The starting design is a 64-residue helical minibinder that rests its first and third helices against a bacterial chemotaxis phosphatase CheX-like domain-containing protein. All structures and outcomes here are computed, not measured by experiment.

Target sequence: MKQVIKKILYQVTEDVLGKLAFMFTFPEDERELIENDSVLTASVSFEGMYKGALVMTISDHVLPELTGNMLGIEEDETSTSEQQHDALKELINVICGNLLPEIAGKEAIFKVGMPQIFFNQQAPSFSDLTPVSSAKLAIEDGECDIHLYIQGELSPDIISQNNESESHTQDDF

Starting binder: MKEFADALAAHIKRKRAPPPELQALVAEYERRKAGLSEAEVEWYLAELIRLYMRWKRERREAQR

A model of the two together, with the target as the first chain:
């Protein structure tokens, strides 16, 4: 279960990063030249078949390219903090929207909350949720981490169906 | 799939000085795209990503 969810988290996140920001994963170990503890974190909550949250952390130095690519601007590398926060919020929102059908089925309906940004090593805390799984992606010379939290447990039947065949998510872009 | 390939090709065209091999692949894709099958579009997308990632890797190494 945890490993299946990790694969889903990785694949959904990788797909959204490529489609929204033209950012693609490098093979492991290609980013060992840069180690950066400075990160930006976003969270988004959802409620429906499952109650839970998605938490995404990304290296600060990746944000300018992410933001510029999502906005479609020229090679101006100067984006504002507000633009970078909005880009990350949009990114986690789209990831969430693509993830939920994979873990709950295409017909499940969810109420998705507004994404929130966390600074200065602040982290969201969830008293009624438990961690399900997480994935780490190597993008550019930084990292992207994504964590799924849920109240209770995921249904094995829905997960087994999705895992047996390759994901055939219909993109709603 | 075609929408993604189109968007990536356009993104690459906006970049300053992409490598000649990548420029040529973008031009070929755009010239042929109306007549490509789904499998052919997938091939171009994979190649565009591969060359784009190679270019980004080379730029990162050059900045060291």
């Amino acid at each position: 279960m945890k490993q299946v969810i990790k694969k889903i988290l990785y694949q959904v996140t990788e797909d959204v990063l490529g489609k929204l920001a033209f950012m693609f994963t490098f093979p492991e170990d290609e980013r060992e030249l840069i180690e950066n503890d400075s990160v930006l974190t976003a969270s988004v909550s959802f409620e429906g078949m499952y109650k839970g949250a998605l938490v995404m952390t990304i290296s600060d130095h990746v944000l300018p390219e992410l933001t510029g690519n999502m906005l479609g601007i020229e090679e101006d590398e100067t984006s504002t903090s507000e633009q970078q926060h909005d880009a990350l919020k949009e990114l986690i929102n789209v990831i969430c929207g693509n993830l939920l059908p994979e873990i709950a089925g295409k017909e499940a309906i969810f109420k998705v909350g507004m994404p929130q940004i966390f600074f200065n090593q602040q982290a969201p805390s969830f008293s009624d949720l438990t961690p399900v799984s997480s994935a780490k992606l190597a993008i550019e010379d930084g990292e992207c981490d994504i964590h799924l939290y849920i109240q209770g447990e995921l249904s094995p039947d829905i997960i087994s169906q999705n895992n047996e065949s390759e994901s055939h998510t219909q993109d709603d872009f | 799939m075609k929408e993604f390939a189109d968007a990536l090709a356009a993104h690459i065209k906006r970049k300053r000085a992409p490598p000649p091999e990548l420029q040529a692949l973008v031009a070929e894709y755009e010239r042929r795209k109306a007549g490509l099958s789904e499998a052919e579009v997938e091939w171009y997308l994979a190649e565009l990503i591969r060359l784009y990632m190679r270019w980004k890797r080379e730029r990162r190494e050059a900045q060291r």

On binder helix 1, F4, A7, L8 and H11 gather around target F22. F4 also reaches target G18, K19 and F24, and H11 meets target N69. On helix 3, I49, Y52 and M53 cover target F24, while M53 and R60 touch target F26. Binder K56 forms salt bridges with target E65 and E140, and R57 with target E30.

Each candidate is compared with the reference, the best design so far. Residues belong to the binder unless marked as the target's.

What happens with K to Q at position 15 and R to V at position 16, in the loop after helix 1?

Prediction: The modelled interaction gets stronger, and this candidate becomes the reference. K15 only grazes the target and R16 has no stable contact, whereas Q15 and V16 both lie against target E75. V16 and nearby R14 also gain backbone hydrogen bonds to that glutamate. The loop seems better seated, though neither edit can be credited alone.

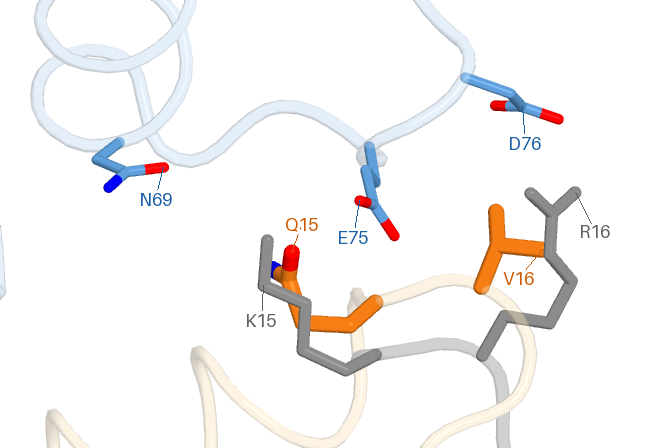
Positions 15 (K to Q) and 16 (R to V), with old side chains gray, new ones orange, and target N69, E75 and D76 blue. Here and below, any dashes link polar atoms that lie close in one sampled model; some don't hold up in repeat predictions, and the text doesn't count them.

How does A to D at position 7, in helix 1, fare?

Prediction: Modelled binding is about the same, so the reference stays. Both side chains touch target F22, suggesting that this spot tolerates a small charged group.

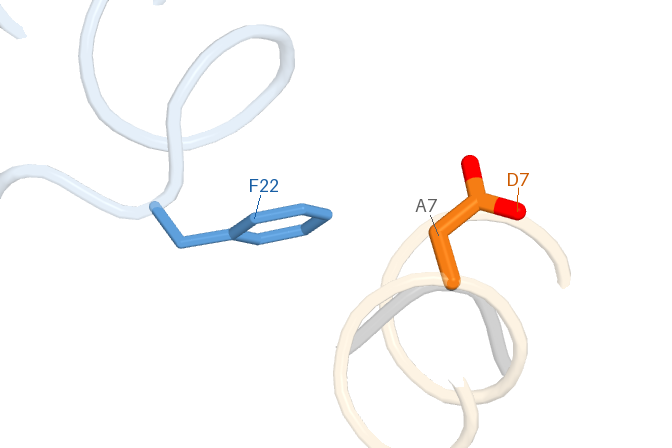
A to D at position 7, beside target F22.

What follows from Q to N at position 15 with Y to V at position 52, in helix 3?

Prediction: This candidate is predicted to bind far worse. The shorter N15 hardly reaches target E75, and R14 loses its hydrogen bonds to target G72 and E75. V52 still meets target F24, but without an aromatic ring. Either edit could be responsible.

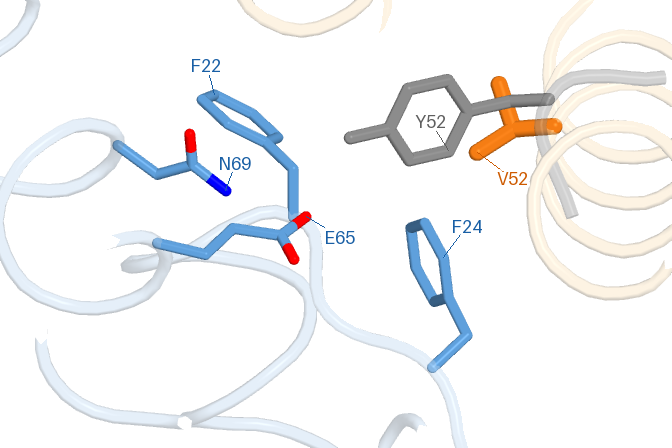
Y to V at position 52, with target F22, F24, E65 and N69.

What about L to F at position 8, in helix 1, with Y to N at position 52?

Prediction: The pair is predicted to impair binding. F8 adds target F24 to leucine's contact with target F22, but the small, polar N52 only brushes those rings. Lost tyrosine packing may outweigh any gain.

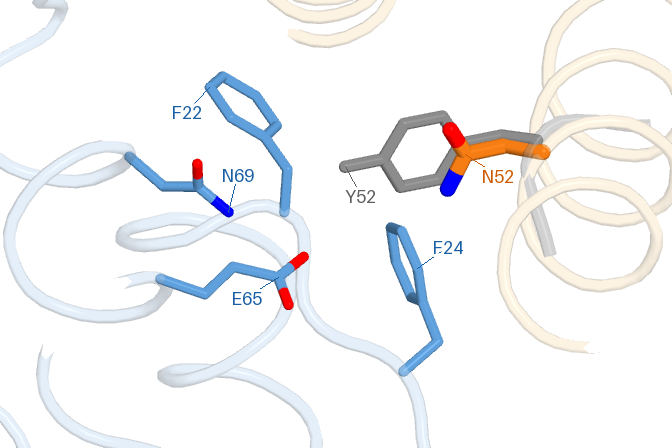
Y to N at position 52, near target F22, F24, E65 and N69.

What does L to M at position 8 do alone?

Prediction: The design is more likely to bind, by the model, and M8 is carried forward. Leucine touches only target F22, while methionine reaches target F24 too. Its flexible, unbranched chain plausibly adapts to both rings.

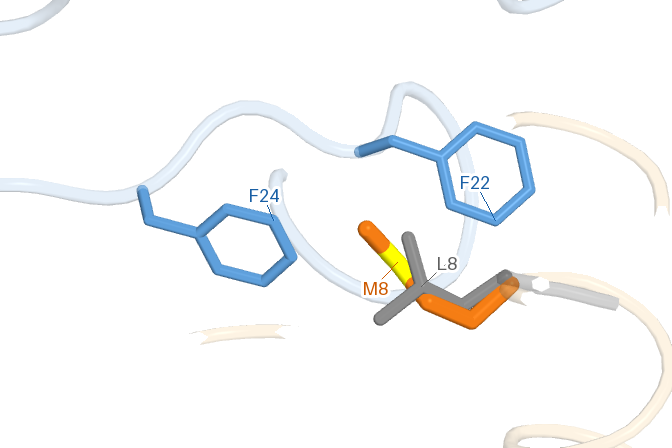
L to M at position 8, beside target F22 and F24.

How does helix 1 take F to D at position 4 with H to T at position 11?

Prediction: Binding becomes far less likely, by the model, and the binder cannot be placed reliably. In the reference, F4 spans target G18, K19, F22 and F24, and H11 touches target F22 and N69. Replacing both rings with short polar groups probably strips much of the cover from this hydrophobic patch.

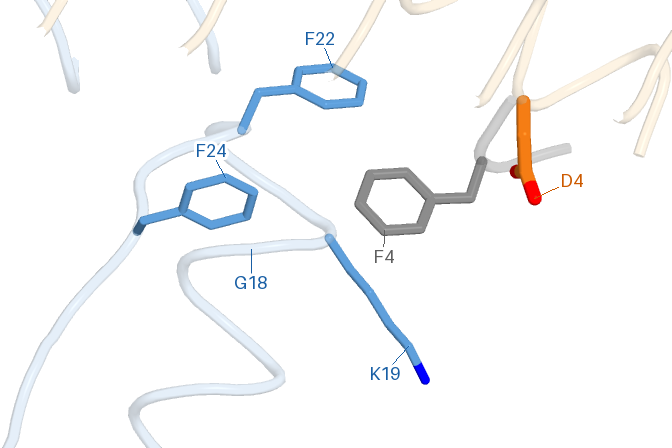
F to D at position 4, with target G18, K19, F22 and F24.

What comes of K to E at position 56 and R to K at position 60, both in helix 3?

Prediction: The modelled interaction gets much weaker, with no dependable bound arrangement. In the reference, K56 pairs with target E65 and R60 with target E140. E56 would face like charges, a plausible cause, although the edit at 60 may contribute.

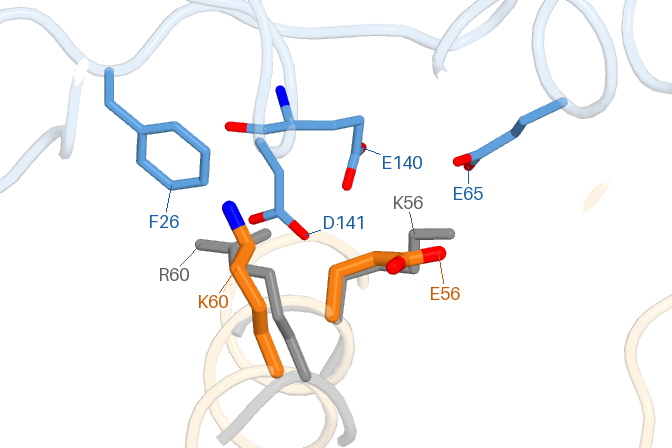
Positions 56 (K to E) and 60 (R to K), overlaid on the reference pose, with target F26, E65, E140 and D141.

What is the effect of M to W at position 8?

Prediction: The candidate is predicted to bind worse. W8 touches target F22 and F24 just as methionine does, but F4 loses its contacts with both and with target G18. The bulky indole appears to crowd out its neighbour.

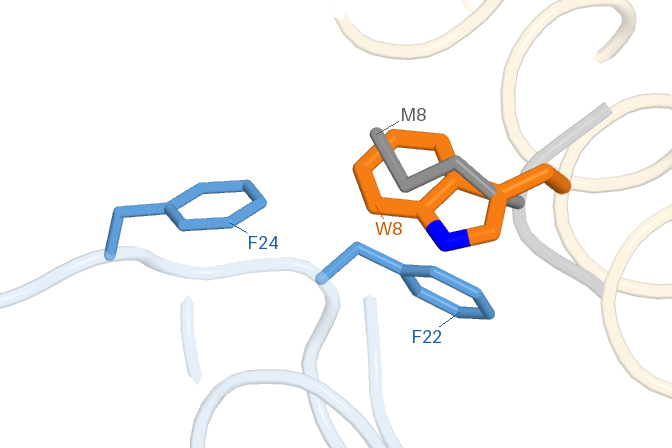
M to W at position 8, beside target F22 and F24.

How do M to L at position 8 and K to S at position 33, in helix 2, compare with the reference?

Prediction: The modelled interaction weakens. L8 gives up target F24, while position 33 has no lasting target contact in either form. This fits the earlier advantage of methionine over leucine.

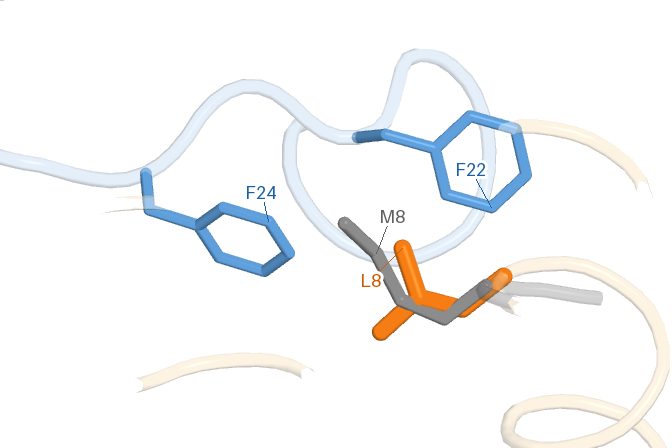
M to L at position 8, with target F22 and F24.

What results from Q to M at position 15 with R to K at position 59, in helix 3?

Prediction: These edits are predicted to impair binding greatly. M15 scarcely touches target E75, and K59 lacks the salt bridge that R59 makes to it, despite keeping the charge. R14 also loses contacts with target G72, I73 and E74, so the hold on this whole target loop seems to loosen.

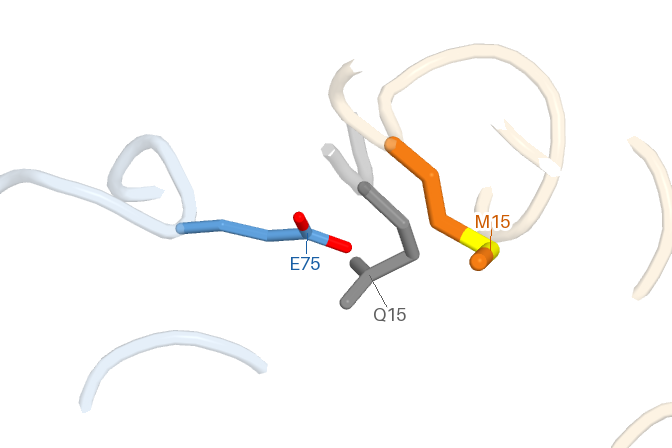
Q to M at position 15, near target E75.

What does A to I at position 7 bring?

Prediction: The design is far less likely to bind, by the model, and has no reliable placement. Alanine sits against target F22, where aspartate also fits. The bulkier, beta-branched isoleucine may not, though there are no trustworthy new contacts to confirm this.

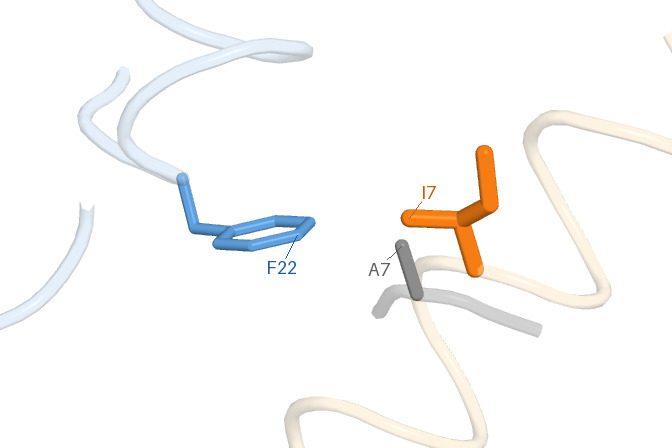
A to I at position 7, beside target F22.

What if A to D at position 7 comes with M to A at position 53, in helix 3?

Prediction: Together they are predicted to improve binding, and both enter the reference. D7 still touches target F22, while A53 keeps target F26 and releases target F24. New salt bridges join K56 to target E75 and R57 to target D29. Since D7 alone makes little difference in an earlier reference, the smaller A53 may be what lets helix 3 settle, but it is not tested alone.

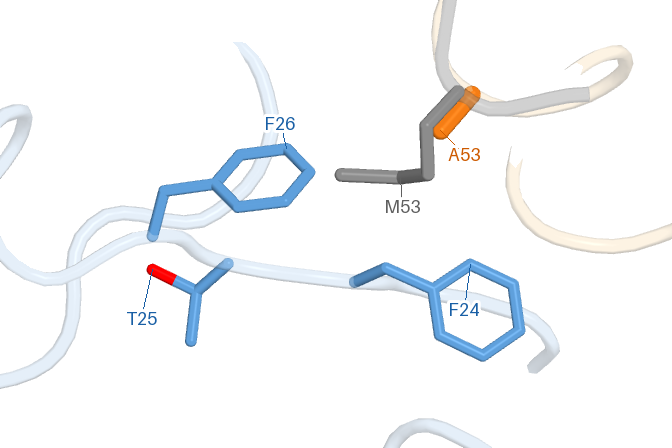
M to A at position 53, with target F24, T25 and F26.

How do Q to W at position 15 and K to H at position 56 fare?

Prediction: Predicted binding is much worse, and the binder's position becomes uncertain. Histidine, shorter and mostly neutral, is unlikely to replace lysine's salt bridges to target E65 and E75. Tryptophan may also be too large for glutamine's place against target E75.

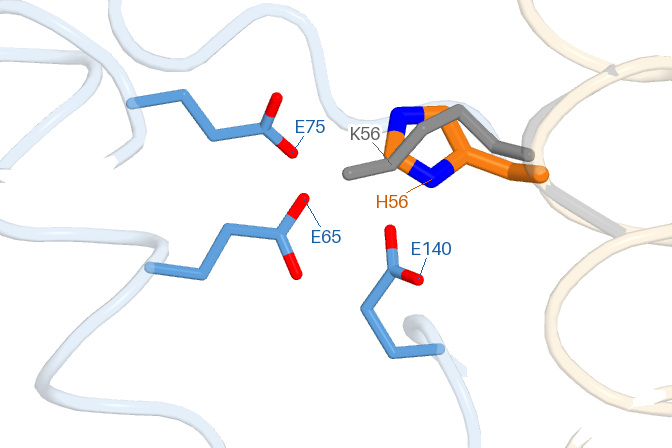
K to H at position 56, overlaid on the reference pose, with target E65, E75 and E140.

What happens with H to N at position 11 and V to R at position 16?

Prediction: The modelled interaction weakens sharply, leaving no convincing complex. H11 normally meets target F22 and N69, while V16 lies against target E75 and D76. Arginine might seem suited to those acids, yet it makes no stable contact in the starting design. The two effects cannot be separated.

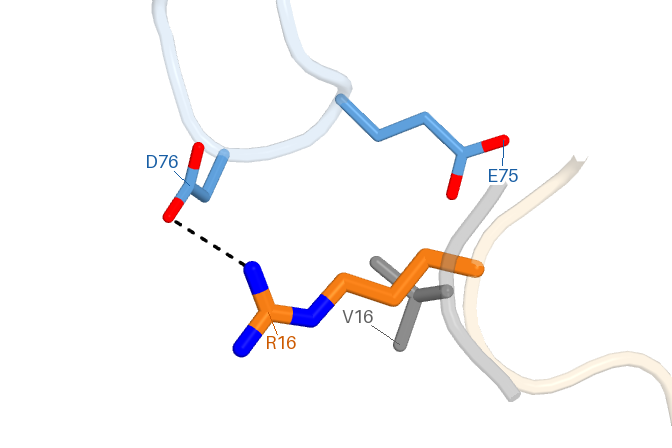
V to R at position 16, near target E75 and D76.

What about K to M at position 56 alone?

Prediction: This candidate is predicted to bind far worse, with no well-defined placement. Methionine is similar to lysine in size but cannot form salt bridges with target E65 and E75, which points to the positive charge as the important feature.

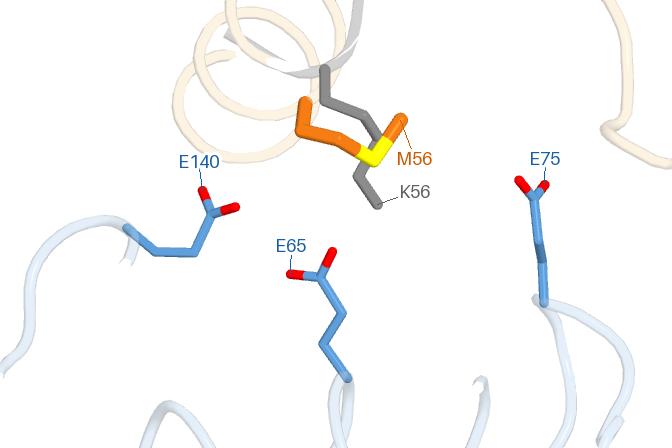
K to M at position 56, with target E65, E75 and E140.

What follows from Y to L at position 52?

Prediction: A large loss of binding is predicted. L52 still touches target F24, but F4 loses target G18, F22 and F24, and new contacts from K56 and R60 do not compensate. The tyrosine may help position both helices over the aromatic patch.

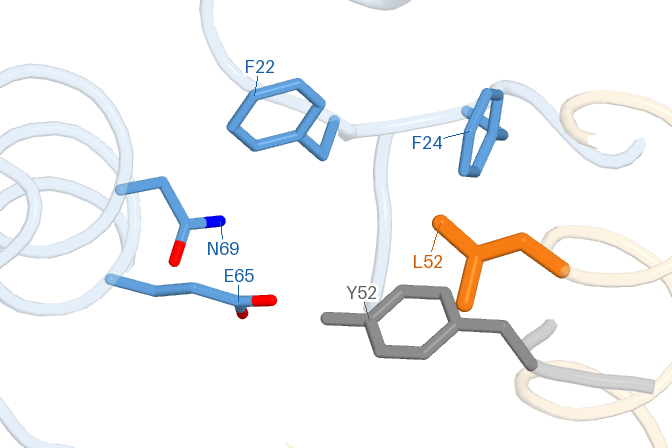
Y to L at position 52, with target F22, F24, E65 and N69.

How does helix 3 take R to A at position 57 with R to L at position 59?

Prediction: By the model, the design is much less likely to bind. R57's contact with target F26 and salt bridge to target D29 disappear, as does R59's bridge to target E75. Neither replacement engages the target, and R14 loses target G72, I73 and E74. Shedding two positive charges probably suits this acidic surface poorly.

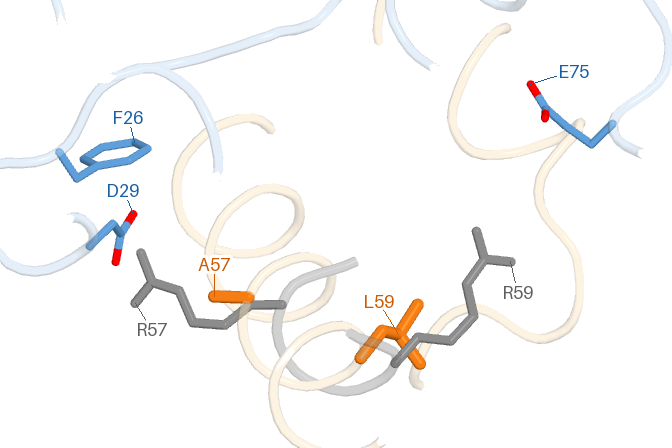
Positions 57 (R to A) and 59 (R to L), with target F26, D29 and E75.

What comes of D to Q at position 7 with K to N at position 56?

Prediction: The modelled interaction gets far weaker, and no reliable complex emerges. Neutral N56 cannot keep the salt bridges to target E65 and E75, in line with the other replacements of K56. Whether Q7 fits against target F22 remains unresolved.

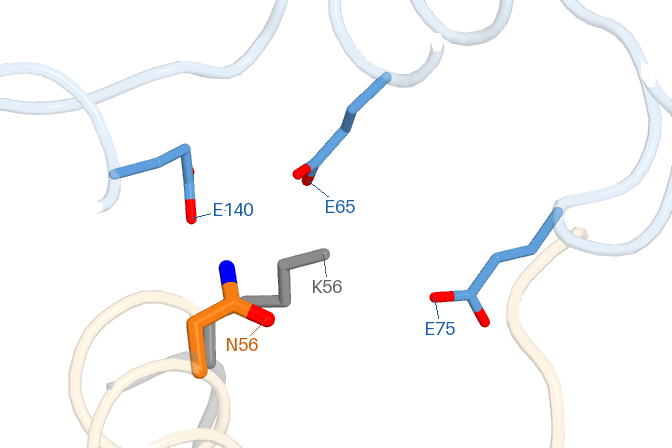
K to N at position 56, overlaid on the reference pose, with target E65, E75 and E140.

The best design overall carries D7, M8, Q15, V16 and A53. It is predicted to bind far better than the start, with a confidently modelled interface.

Final binder: MKEFADDMAAHIKRQVAPPPELQALVAEYERRKAGLSEAEVEWYLAELIRLYARWKRERREAQR

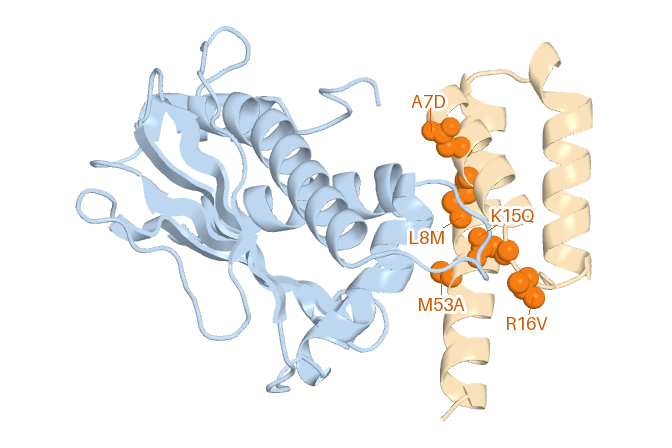
The final complex, with the target pale blue, the binder pale orange and side chains that differ from the start as orange spheres.

The predictions favor a binder that covers target F22, F24 and F26 and meets the surrounding acids with positive charge. Over the aromatic patch, they favor rings at F4, H11 and Y52, flexible methionine at 8, and small residues at 7 and 53. Along the target loop from G72 to D76, they favor R14, Q15 and V16, which together supply close packing and backbone hydrogen bonds. On helix 3, they favor K56 most clearly, with R57, R59 and R60 completing the salt bridges to target D29, E65, E75 and E140.

Single edits support the preferences at 7, 8, 52 and 56, while the others rest on paired edits or contacts. The clearest things to avoid, by the model, are isoleucine at 7, tryptophan at 8, replacing the tyrosine at 52 with a smaller non-aromatic residue, and losing the positive charge at 56.